# Designing an antibody against an AP complex sigma subunit

The target is an AP complex sigma subunit from Atherinomorphae fishes, possibly just one domain of it. Its site combines an acidic helix bearing hydrophobic side chains, a neighbouring strand and the surrounding loops.

Target sequence: MIKFVLMVNQQGQTRLSRYYESVELSRRAALEADAVRCCLSRKKDQCSFVEFKDFKLVYRQYAALIIVVGVSDGENELSIYELIHNFYSGSFR

Starting antibody Fv: VH: QVKLVESGGGVVQPGRSLRLSCEASGFNISNKNMHWVRQAPGKGLEWVAVISGNGNVKYYADSVKGRFTISRDNSKNTVFMQMDSLRAEDTAVYYCHRFHAGVKRYDDYWGQGTLVTVSS VL: DIQMTQSPSTLSASVGDRVTITCRASQSVQKFLAWYQQKAGKAPKLLIYKADKLHSGVPSRFSGSGSETDFTLTISSLQPDDVATYYCQQYSSIRWTFGQGTKVEIK

Folding the sequences together gives this model.
């Protein structure tokens, strides 16, 4: 289901990372850098999806933050997109 | 064999309503995103709306937001679009569309379309 | 929304010619770009997904290339059966957008 959650500022610095499945520490940095690069290369939009290796990234851009969720196989990108918004609203208003 | 069949199109005056249906067979729409795409006569393709597999998340093109409502009944394997406050610029063939290009699998299913004509 | 601009709008070529259609996005869509073929009076059908992956059953004379903002559909040897209108589409955003279409004709 959900493999990880990242919170990244607009300069590309990870502010929070949470892994819900085991990911080797050596692989996390490369994974985060690649995910951040994908998200920051795009102008602000209502929603975005990225296929990345053997899972999907679903992300939302906010004024100060980008929230990125890595998910396993399945067609849940719309539900995850709304989950990100609920998380953001509950945490940051 | 996979099949999508749209119905409910017709000729109506501006300001009136129509309800489109799309019945799927040969696959189950449960847990699958479903789309409407339209094409005005002689024009290109325009995405209209999407509904998530459980029906809880919906998005619309700006041109129809507030006037059109996508919905689904998974027990009938059917997607709907309620079209209110119709305008001349809504005249188009409306396609029900299933698209998925995932890591391991892809779907590309279109119906043959249903024509909606809005004219006075 | 992400704007998709196709070029040319209309293309006439002879049977056997190499045909190239371009599609440009107003911002990066990575490789989440599809190409569709639509024949007169018919629904569209998928040719290429992920910018360069050939959909099942599509003839190998079709190919796609590109990433980010600039994409190309190529027909290596135009056949009479390829007379159609071709659309690019980005699916990197929930709000899909299509190019305006390229009509391909035989001279």
């Amino acid at each position: 289901m959900i493999k990880f959650v990242l919170m990244v500022n607009q300069q590309g610095q990870t502010r929070l990372s949470r892994y819900y499945e085991s990911v080797e520490l050596s692989r996390r940095a490369a994974l985060e850098a690649d995910a951040v690069r994908c998200c920051l290369s795009r102008k602000k939009d209502q929603c975005s999806f990225v296929e990345f290796k053997d899972f999907k990234l679903v992300y939302r851009q906010y004024a100060a933050l980008i929230i990125v969720v890595g998910v396993s196989d399945g067609e849940n990108e719309l539900s995850i997109y709304e989950l990100i918004h609920n998380f953001y609203s509950g945490s940051f208003r | 064999q996979v099949k999508l069949v749209e119905s409910g199109g017709g000729v109506v005056q501006p300001g009136r309503s129509l309800r489109l249906s799309c019945e799927a067979s040969g696959f189950n729409i449960s847990n699958k995103n479903m789309h409407w795409v339209r094409q005005a006569p002689g024009k290109g393709l325009e995405w209209v709306a999407v509904i998530s597999g459980n029906g809880n998340v919906k998005y619309y093109a700006d041109s129809v937001k507030g006037r059109f409502t996508i919905s689904r009944d998974n027990s009938k394997n059917t997607v709907f679009m309620q079209m209110d406050s119709l305008r001349a610029e809504d005249t188009a063939v409306y396609y029900c569309h299933r698209f998925h290009a995932g890591v391991k699998r892809y779907d590309d299913y279109w119906g043959q379309g249903t024509l909606v004509t809005v004219s006075s | 929304d992400i704007q998709m601009t196709q070029s040319p709008s209309t293309l006439s070529a002879s049977v056997g010619d190499r045909v190239t259609i371009t599609c440009r996005a107003s911002q990066s869509v990575q490789k989440f770009l599809a190409w569709y073929q639509q024949k007169a009076g018919k629904a569209p059908k998928l040719l290429i997904y992920k910018a360069d992956k050939l959909h099942s059953g599509v003839p190998s004379r079709f190919s796609g290339s590109g990433s980010e903002t600039d994409f190309t559909l190529t027909i290596s040897s135009l056949q009479p059966d390829d007379v159609a209108t071709y659309y690019c589409q980005q699916y990197s955003s929930i709000r899909w957008t299509f190019g305006q279409g390229t009509k391909v004709e035989i001279k």

Every structure and binding effect described here is inferred by computation, not observed in an experiment. Residues are numbered sequentially along each chain, not by an antibody scheme. Each trial edits the best design so far, called the parent, and is compared with it.

## Heavy-chain CDR2 and the target helix

Trial 1. What follows from heavy-chain Ile51Val and Val57Ala with light-chain Ser28Asn? Val57 rests against target Leu78 and Glu82, while Ile51 and Ser28 only graze target Leu78 and Arg42, respectively.

Prediction: The variant ranks about the same, so the parent stays. Heavy-chain Ala57 keeps target Leu78 but loses Glu82, suggesting that the latter packing contributes little.

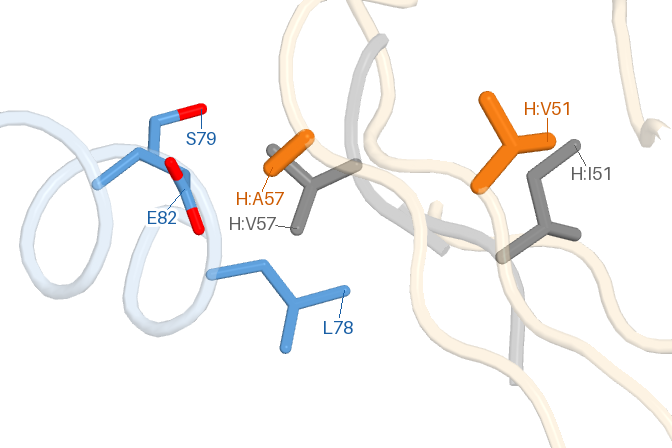
Heavy-chain Val57Ala and Ile51Val near target Leu78 and Glu82, with old side chains gray, new ones orange and target residues blue. Dashes in these pictures mark polar contacts in a single prediction; only those that persist from model to model count as bonds in the text.

Trial 2. How do heavy-chain Val57Tyr and Tyr59Arg fare with light-chain Ser28Gln? Alongside Val57, Tyr59 lies against target Leu78 and Tyr81 and hydrogen-bonds to Glu82.

Prediction: Predicted affinity decreases sharply, and no reliable binding arrangement emerges. Crowding the helix or losing the tyrosine's contacts could be responsible, but the edits cannot be separated.

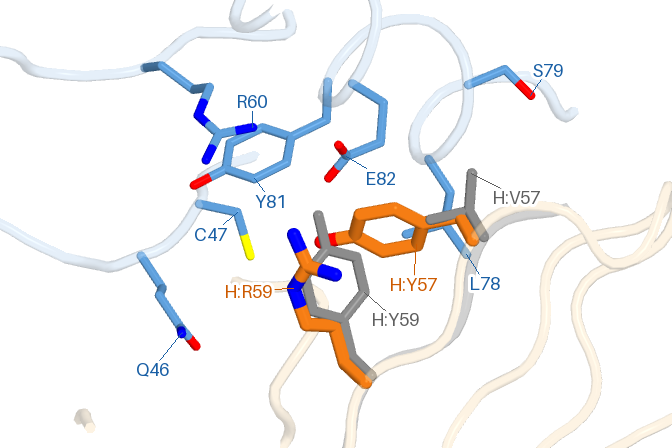
Heavy-chain Val57Tyr and Tyr59Arg, overlaid on the parent's pose near target Leu78, Tyr81 and Glu82.

Trial 3. What about heavy-chain Asn31Arg, Val50Met and Ser52Leu? Asn31 skims target Glu75, and the other two sit against target Leu78.

Prediction: The ranking is essentially unchanged, and the parent is kept. The antibody docks differently, with heavy-chain Arg31 on target Phe49, heavy-chain Leu52 on target Cys38 and Val50, and the methionine lacking a steady partner. The larger side chains may fit the original arrangement poorly.

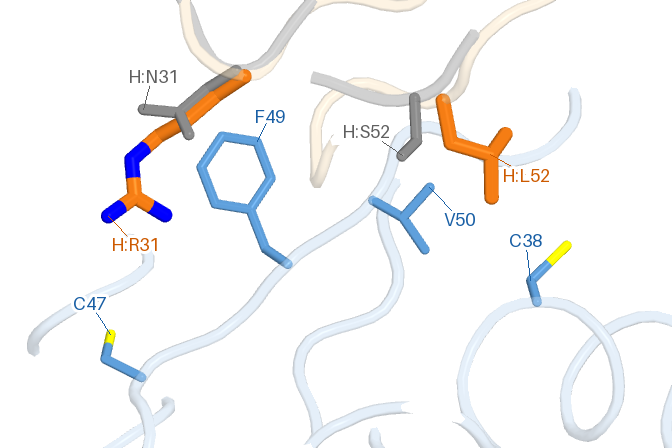
Heavy-chain Ser52Leu and Asn31Arg near target Cys38, Phe49 and Val50, with the parent overlaid on the variant's pose.

## The CDR3 loops and light-chain CDR1

Trial 4. What happens with heavy-chain His100Tyr and Ala101Ser plus light-chain Ser93Gly? His100 just reaches target Glu75, Ala101 has no lasting contact, and Ser93 hydrogen-bonds to the target Cys47 backbone.

Prediction: Predicted affinity increases, and all three edits carry forward. Heavy-chain Tyr100 lies against target Glu75 and Glu77 and hydrogen-bonds to Lys56, Glu77 and the Gly74 backbone. These gains plausibly outweigh lost light-chain bonds to the target backbone at Cys47 and Lys43, though this trial isolates no edit.

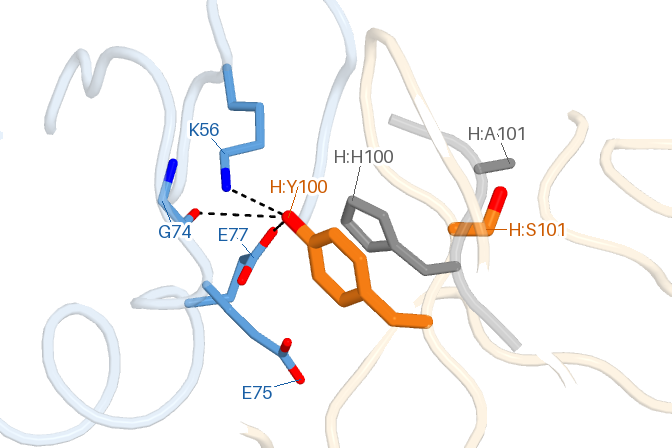
Heavy-chain His100Tyr and Ala101Ser with target Lys56, Gly74, Glu75 and Glu77.

Trial 5. What does light-chain Phe32Glu do? The phenylalanine ring covers target Val50 and Glu51.

Prediction: The edit is expected to enhance affinity and joins the parent. The contacts do not explain why, since the new glutamate sits near the like charge of target Glu51. Elsewhere, heavy-chain Ser101 gains a backbone hydrogen bond to target Lys56, while heavy-chain Asn33 and Tyr100 lose some contacts.

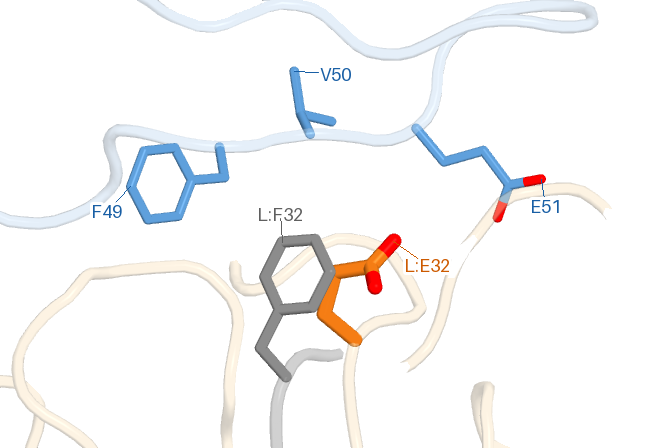
Light-chain Phe32Glu beside target Phe49, Val50 and Glu51.

Trial 6. How does light-chain Ile94Val compare? Ile94 nestles among target Phe49, Leu78 and Tyr81.

Prediction: Predicted affinity holds about level, leaving the parent in place. Valine reaches the same residues, so this hydrophobic patch apparently does not need isoleucine's extra carbon.

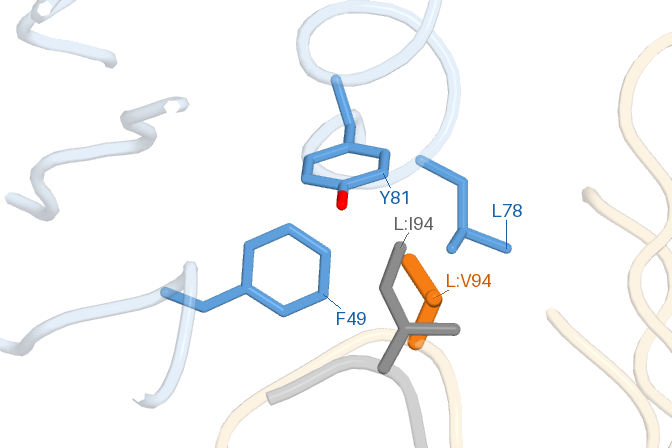
Light-chain Ile94Val among target Phe49, Leu78 and Tyr81.

## The target's acidic loop and neighbouring strand

Trial 7. What comes of heavy-chain Ser52Lys and Arg98Leu with light-chain Gln30Tyr and Gly93Tyr? Ser52 meets target Leu78, and Arg98 forms a salt bridge with target Glu75. Gln30 leans on target Arg42 and Val50, while Gly93 brushes target Ser48 and Phe49.

Prediction: The variant ranks far worse and cannot be placed with confidence. Removing a positive partner for the acidic loop may hurt, as may the added bulk elsewhere.

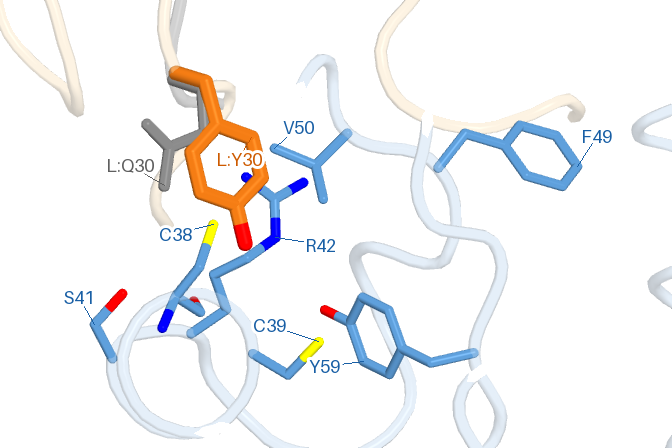
Light-chain Gln30Tyr, overlaid on the parent's pose near target Cys38, Arg42, Val50 and Tyr59.

Trial 8. Where do heavy-chain Asn33Tyr, Tyr59Glu and Val103Leu lead? Asn33 has a backbone hydrogen bond with target Glu75, and Tyr59 bonds to target Glu82. Val103 fits against target Glu51, Asp54, Phe55 and Asp73.

Prediction: Together they are expected to reduce affinity greatly, and no dependable complex is modelled. Glutamate might repel target Glu82, and the two larger side chains might lack room.

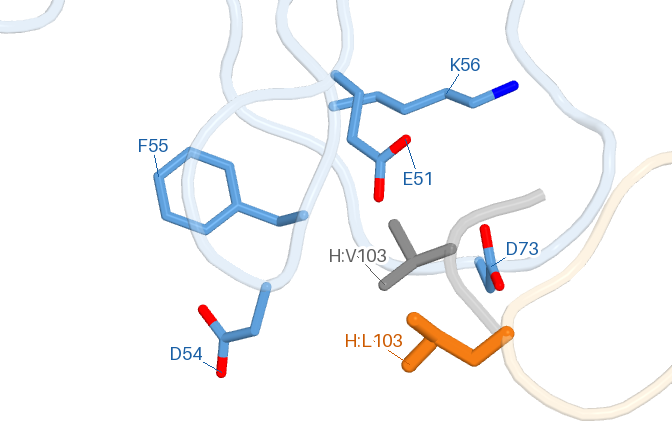
Heavy-chain Val103Leu, overlaid on the parent's pose near target Glu51, Asp54, Phe55 and Asp73.

Trial 9. What is the effect of heavy-chain Tyr100Phe and Val103Thr with light-chain Ser92Phe? Tyr100 hydrogen-bonds to target Glu77 and the Glu75 backbone, and Val103 adjoins target Phe55. Ser92 bonds to target Arg42 and, backbone to backbone, to Phe49.

Prediction: Predicted affinity decreases steeply, with the binding geometry left uncertain. Phenylalanine lacks tyrosine's hydrogen-bonding hydroxyl, and threonine makes a nonpolar contact more polar. Either could matter, as could the light-chain edit.

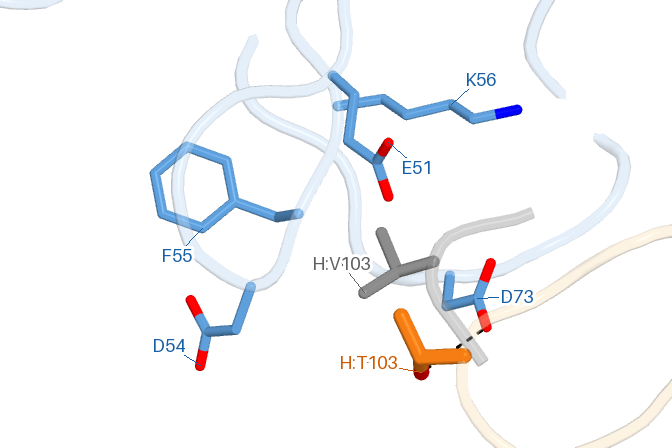
Heavy-chain Val103Thr with target Glu51, Asp54, Phe55 and Asp73.

Trial 10. What does light-chain Gln30His do alone? The glutamine rests on target Arg42 and Val50.

Prediction: It ranks about level with the parent and is not adopted. Histidine keeps those contacts, adds target Cys38 and hydrogen-bonds to target Tyr59. Extra contacts need not raise predicted affinity, perhaps because a new hydrogen bond replaces one with water.

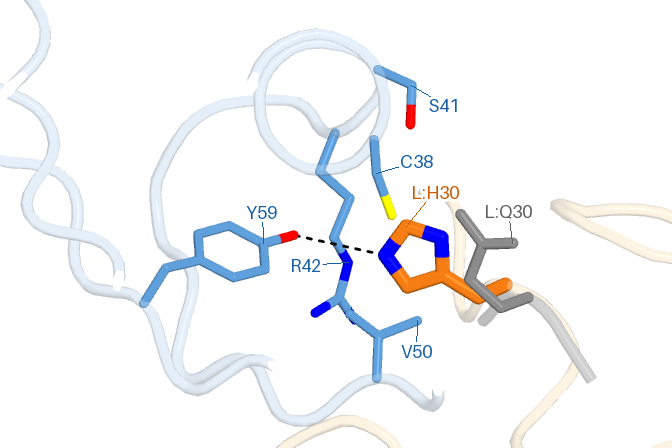
Light-chain Gln30His with target Cys38, Arg42, Val50 and Tyr59.

Trial 11. How do heavy-chain Asn31Met, Asn33Gly and Ser101Asp combine with light-chain Ser28Gly? Asn33 and Ser101 make backbone hydrogen bonds with target Glu75 and Lys56, respectively, and the other two touch the target only faintly.

Prediction: This design ranks much worse, with no trustworthy placement. Glycines may loosen the loops, and aspartate may be unwelcome near the target's acidic residues.

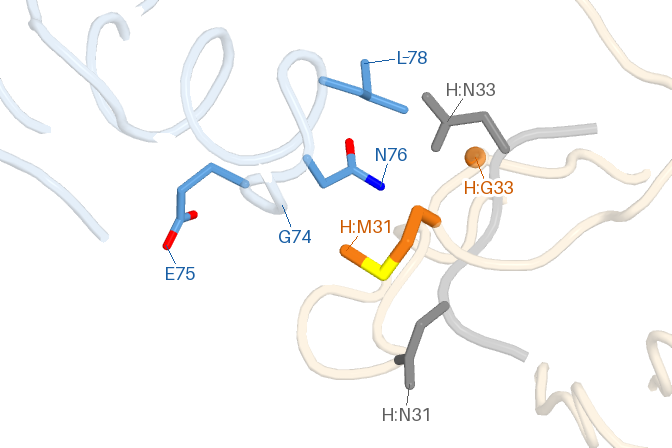
Heavy-chain Asn31Met and Asn33Gly near target Gly74, Glu75, Asn76 and Leu78.

Trial 12. What happens with heavy-chain Tyr100Val? The tyrosine spans target Glu75 and Glu77, hydrogen-bonding to both.

Prediction: This single edit is expected to reduce affinity substantially. Valine touches only target Glu75. Heavy-chain Ser101 also loses its bond to target Lys56, and heavy-chain Val103 loses target Glu51 and Asp54. Tyrosine's length and polar tip probably both engage Glu77 and steady the antibody loop.

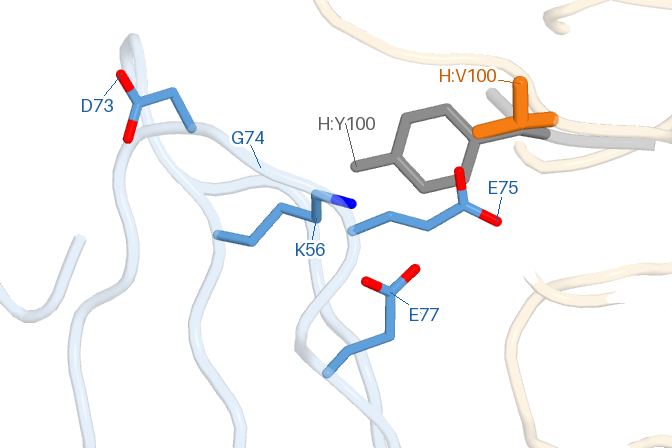
Heavy-chain Tyr100Val with target Lys56, Glu75 and Glu77.

Trial 13. How does light-chain Ser92Asn fare? The serine hydrogen-bonds to target Arg42 and the Phe49 backbone.

Prediction: Little change in affinity is expected, and the parent remains. Asparagine merely grazes target Arg42, Cys47 and Phe49. However, light-chain Glu32 no longer sits close to target Glu51, and reduced repulsion may offset the lost bonds.

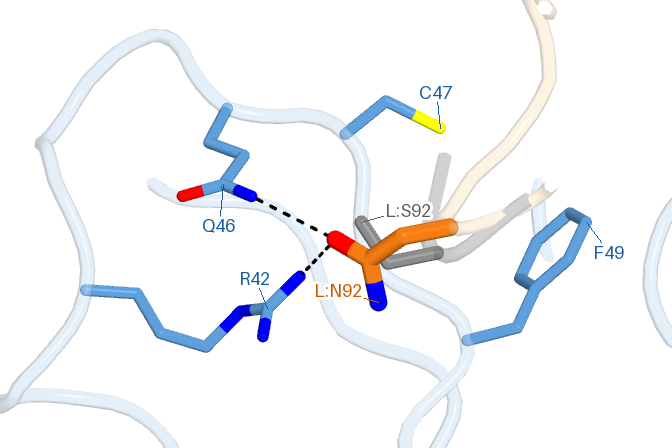
Light-chain Ser92Asn near target Arg42, Cys47 and Phe49.

Trial 14. What about heavy-chain Lys32His? The lysine makes only glancing contact with target Glu75.

Prediction: The ranking hardly moves, so lysine stays. Histidine lies against Glu75 and hydrogen-bonds to it, but heavy-chain Val103 loses its packing with target Asp73, possibly an even trade.

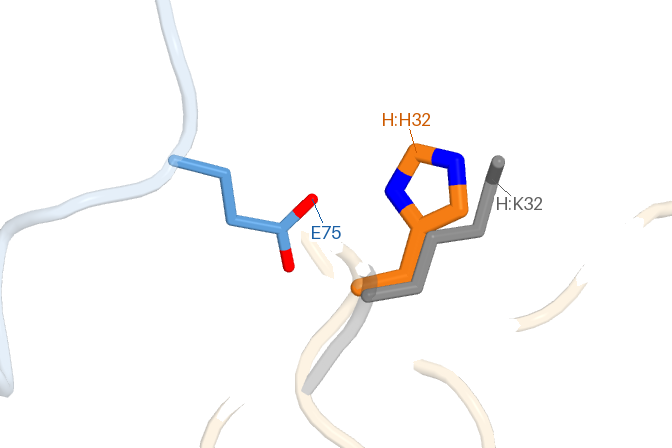
Heavy-chain Lys32His beside target Glu75.

Trial 15. What results from heavy-chain Tyr100Lys, Gly102His and Val103Lys with light-chain Ser92Phe? Tyr100 engages target Glu75 and Glu77, Gly102 skims target Lys56 and Asp73, Val103 fills the patch around target Phe55, and Ser92 bonds to target Arg42 and Phe49.

Prediction: The variant ranks worse. Heavy-chain Lys100 forms a salt bridge with target Glu77 but approaches the positive target Lys56. The rest of that loop loses much of its contact, including a salt bridge from heavy-chain Arg105 to target Glu75. Light-chain Phe92 trades hydrogen bonds for packing along the strand. The losses seem to outweigh the gains.

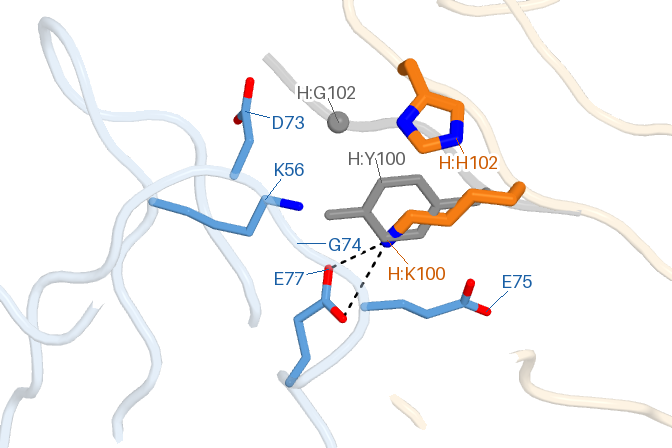
Heavy-chain Tyr100Lys and Gly102His with target Lys56, Asp73, Glu75 and Glu77.

## The light-chain loops and the hydrophobic patch

Trial 16. What do light-chain Gln30His, Asp52Ser, Ser92Gly and Ile94Val do together? Gln30 meets target Arg42 and Val50, and Asp52 has no stable partner. Ser92 bonds to target Arg42 and Phe49, while Ile94 contacts target Phe49, Leu78 and Tyr81.

Prediction: The combination ranks better and becomes the parent. In the light chain, His30 hydrogen-bonds to target Tyr59, Gly92 pairs its backbone with target Ser48 and Phe49, and Gln27 gains bonds to target Gln46. Val94 no longer reaches target Leu78, and Glu32 loses its like-charge contact with target Glu51. Because Gln30His and Ile94Val are each about neutral alone, the gain may come from glycine's closer fit, from Asp52Ser or from the combination.

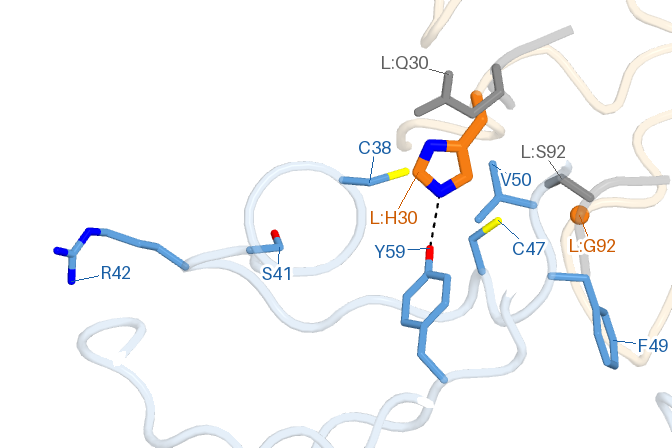
Light-chain Gln30His and Ser92Gly with target Cys38, Arg42, Phe49, Val50 and Tyr59.

Trial 17. How do light-chain His30Ile, Lys50Gln and Val94Met compare? His30 bonds to target Tyr59, Lys50 forms a salt bridge with target Glu51, and Val94 sits against target Phe49 and Tyr81.

Prediction: Predicted affinity decreases greatly, and no convincing docking is found. Isoleucine cannot make histidine's hydrogen bond, glutamine cannot form the salt bridge, and methionine may be too long. Any of these could contribute.

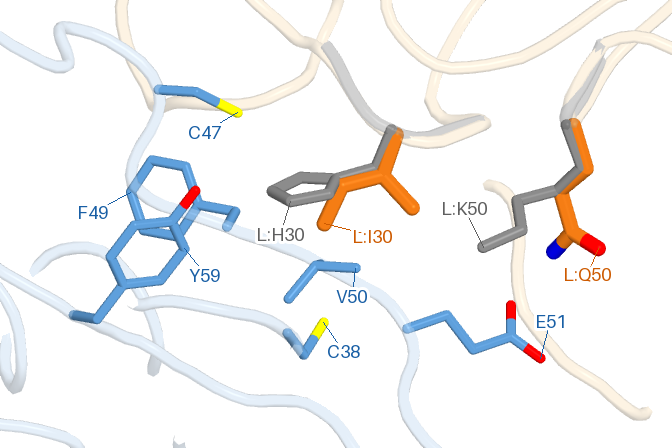
Light-chain His30Ile and Lys50Gln, overlaid on the parent's pose near target Val50, Glu51 and Tyr59.

Trial 18. What does heavy-chain Ser52Val change? The serine rests against target Leu78.

Prediction: Expected affinity is much the same, and the parent is retained. Valine also meets Leu78, which gains contact with light-chain Val94 and loses it with heavy-chain Val57. The packing seems simply to be redistributed.

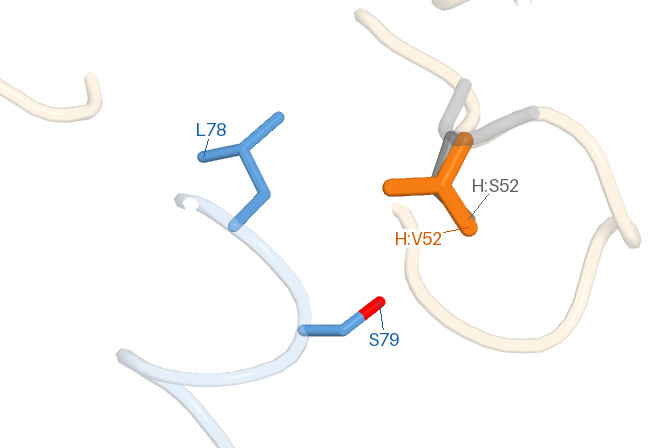
Heavy-chain Ser52Val near target Leu78 and Ser79.

## The whole interface

The best design comes from trial 16. It carries heavy-chain His100Tyr and Ala101Ser, and light-chain Gln30His, Phe32Glu, Asp52Ser, Ser92Gly, Ser93Gly and Ile94Val. It ranks far better than the start, with moderate confidence in its predicted interface.

Final sequence: VH: QVKLVESGGGVVQPGRSLRLSCEASGFNISNKNMHWVRQAPGKGLEWVAVISGNGNVKYYADSVKGRFTISRDNSKNTVFMQMDSLRAEDTAVYYCHRFYSGVKRYDDYWGQGTLVTVSS VL: DIQMTQSPSTLSASVGDRVTITCRASQSVHKELAWYQQKAGKAPKLLIYKASKLHSGVPSRFSGSGSETDFTLTISSLQPDDVATYYCQQYGGVRWTFGQGTKVEIK

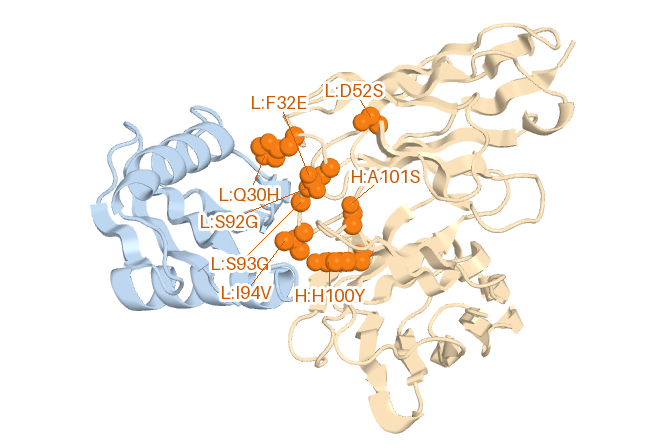
The final complex, with the target pale blue, the binder pale orange and side chains that differ from the start as orange spheres.

At target Glu75 and Glu77, the predictions favor a long side chain with a hydrogen-bonding tip, and heavy-chain Tyr100 is the best-supported choice. Around it, they keep heavy-chain Arg98 and Arg105 as positive partners for Glu75, and the compact, nonpolar heavy-chain Val103 beside target Phe55.

On the helix, they favor keeping the aromatic heavy-chain Tyr59 against target Leu78, Tyr81 and Glu82, with valine or isoleucine at light-chain position 94 against target Phe49 and Tyr81. Along the strand, the favored light chain has glycines at 92 and 93, His30 facing target Tyr59 and Lys50 paired with target Glu51. It also has Glu32, whose predicted benefit remains unexplained.

The predictions argue most directly against shortening heavy-chain Tyr100 to valine. More tentatively, because those edits come in groups, they argue against removing the salt bridges, placing a charge at heavy-chain position 59 or replacing heavy-chain Val103.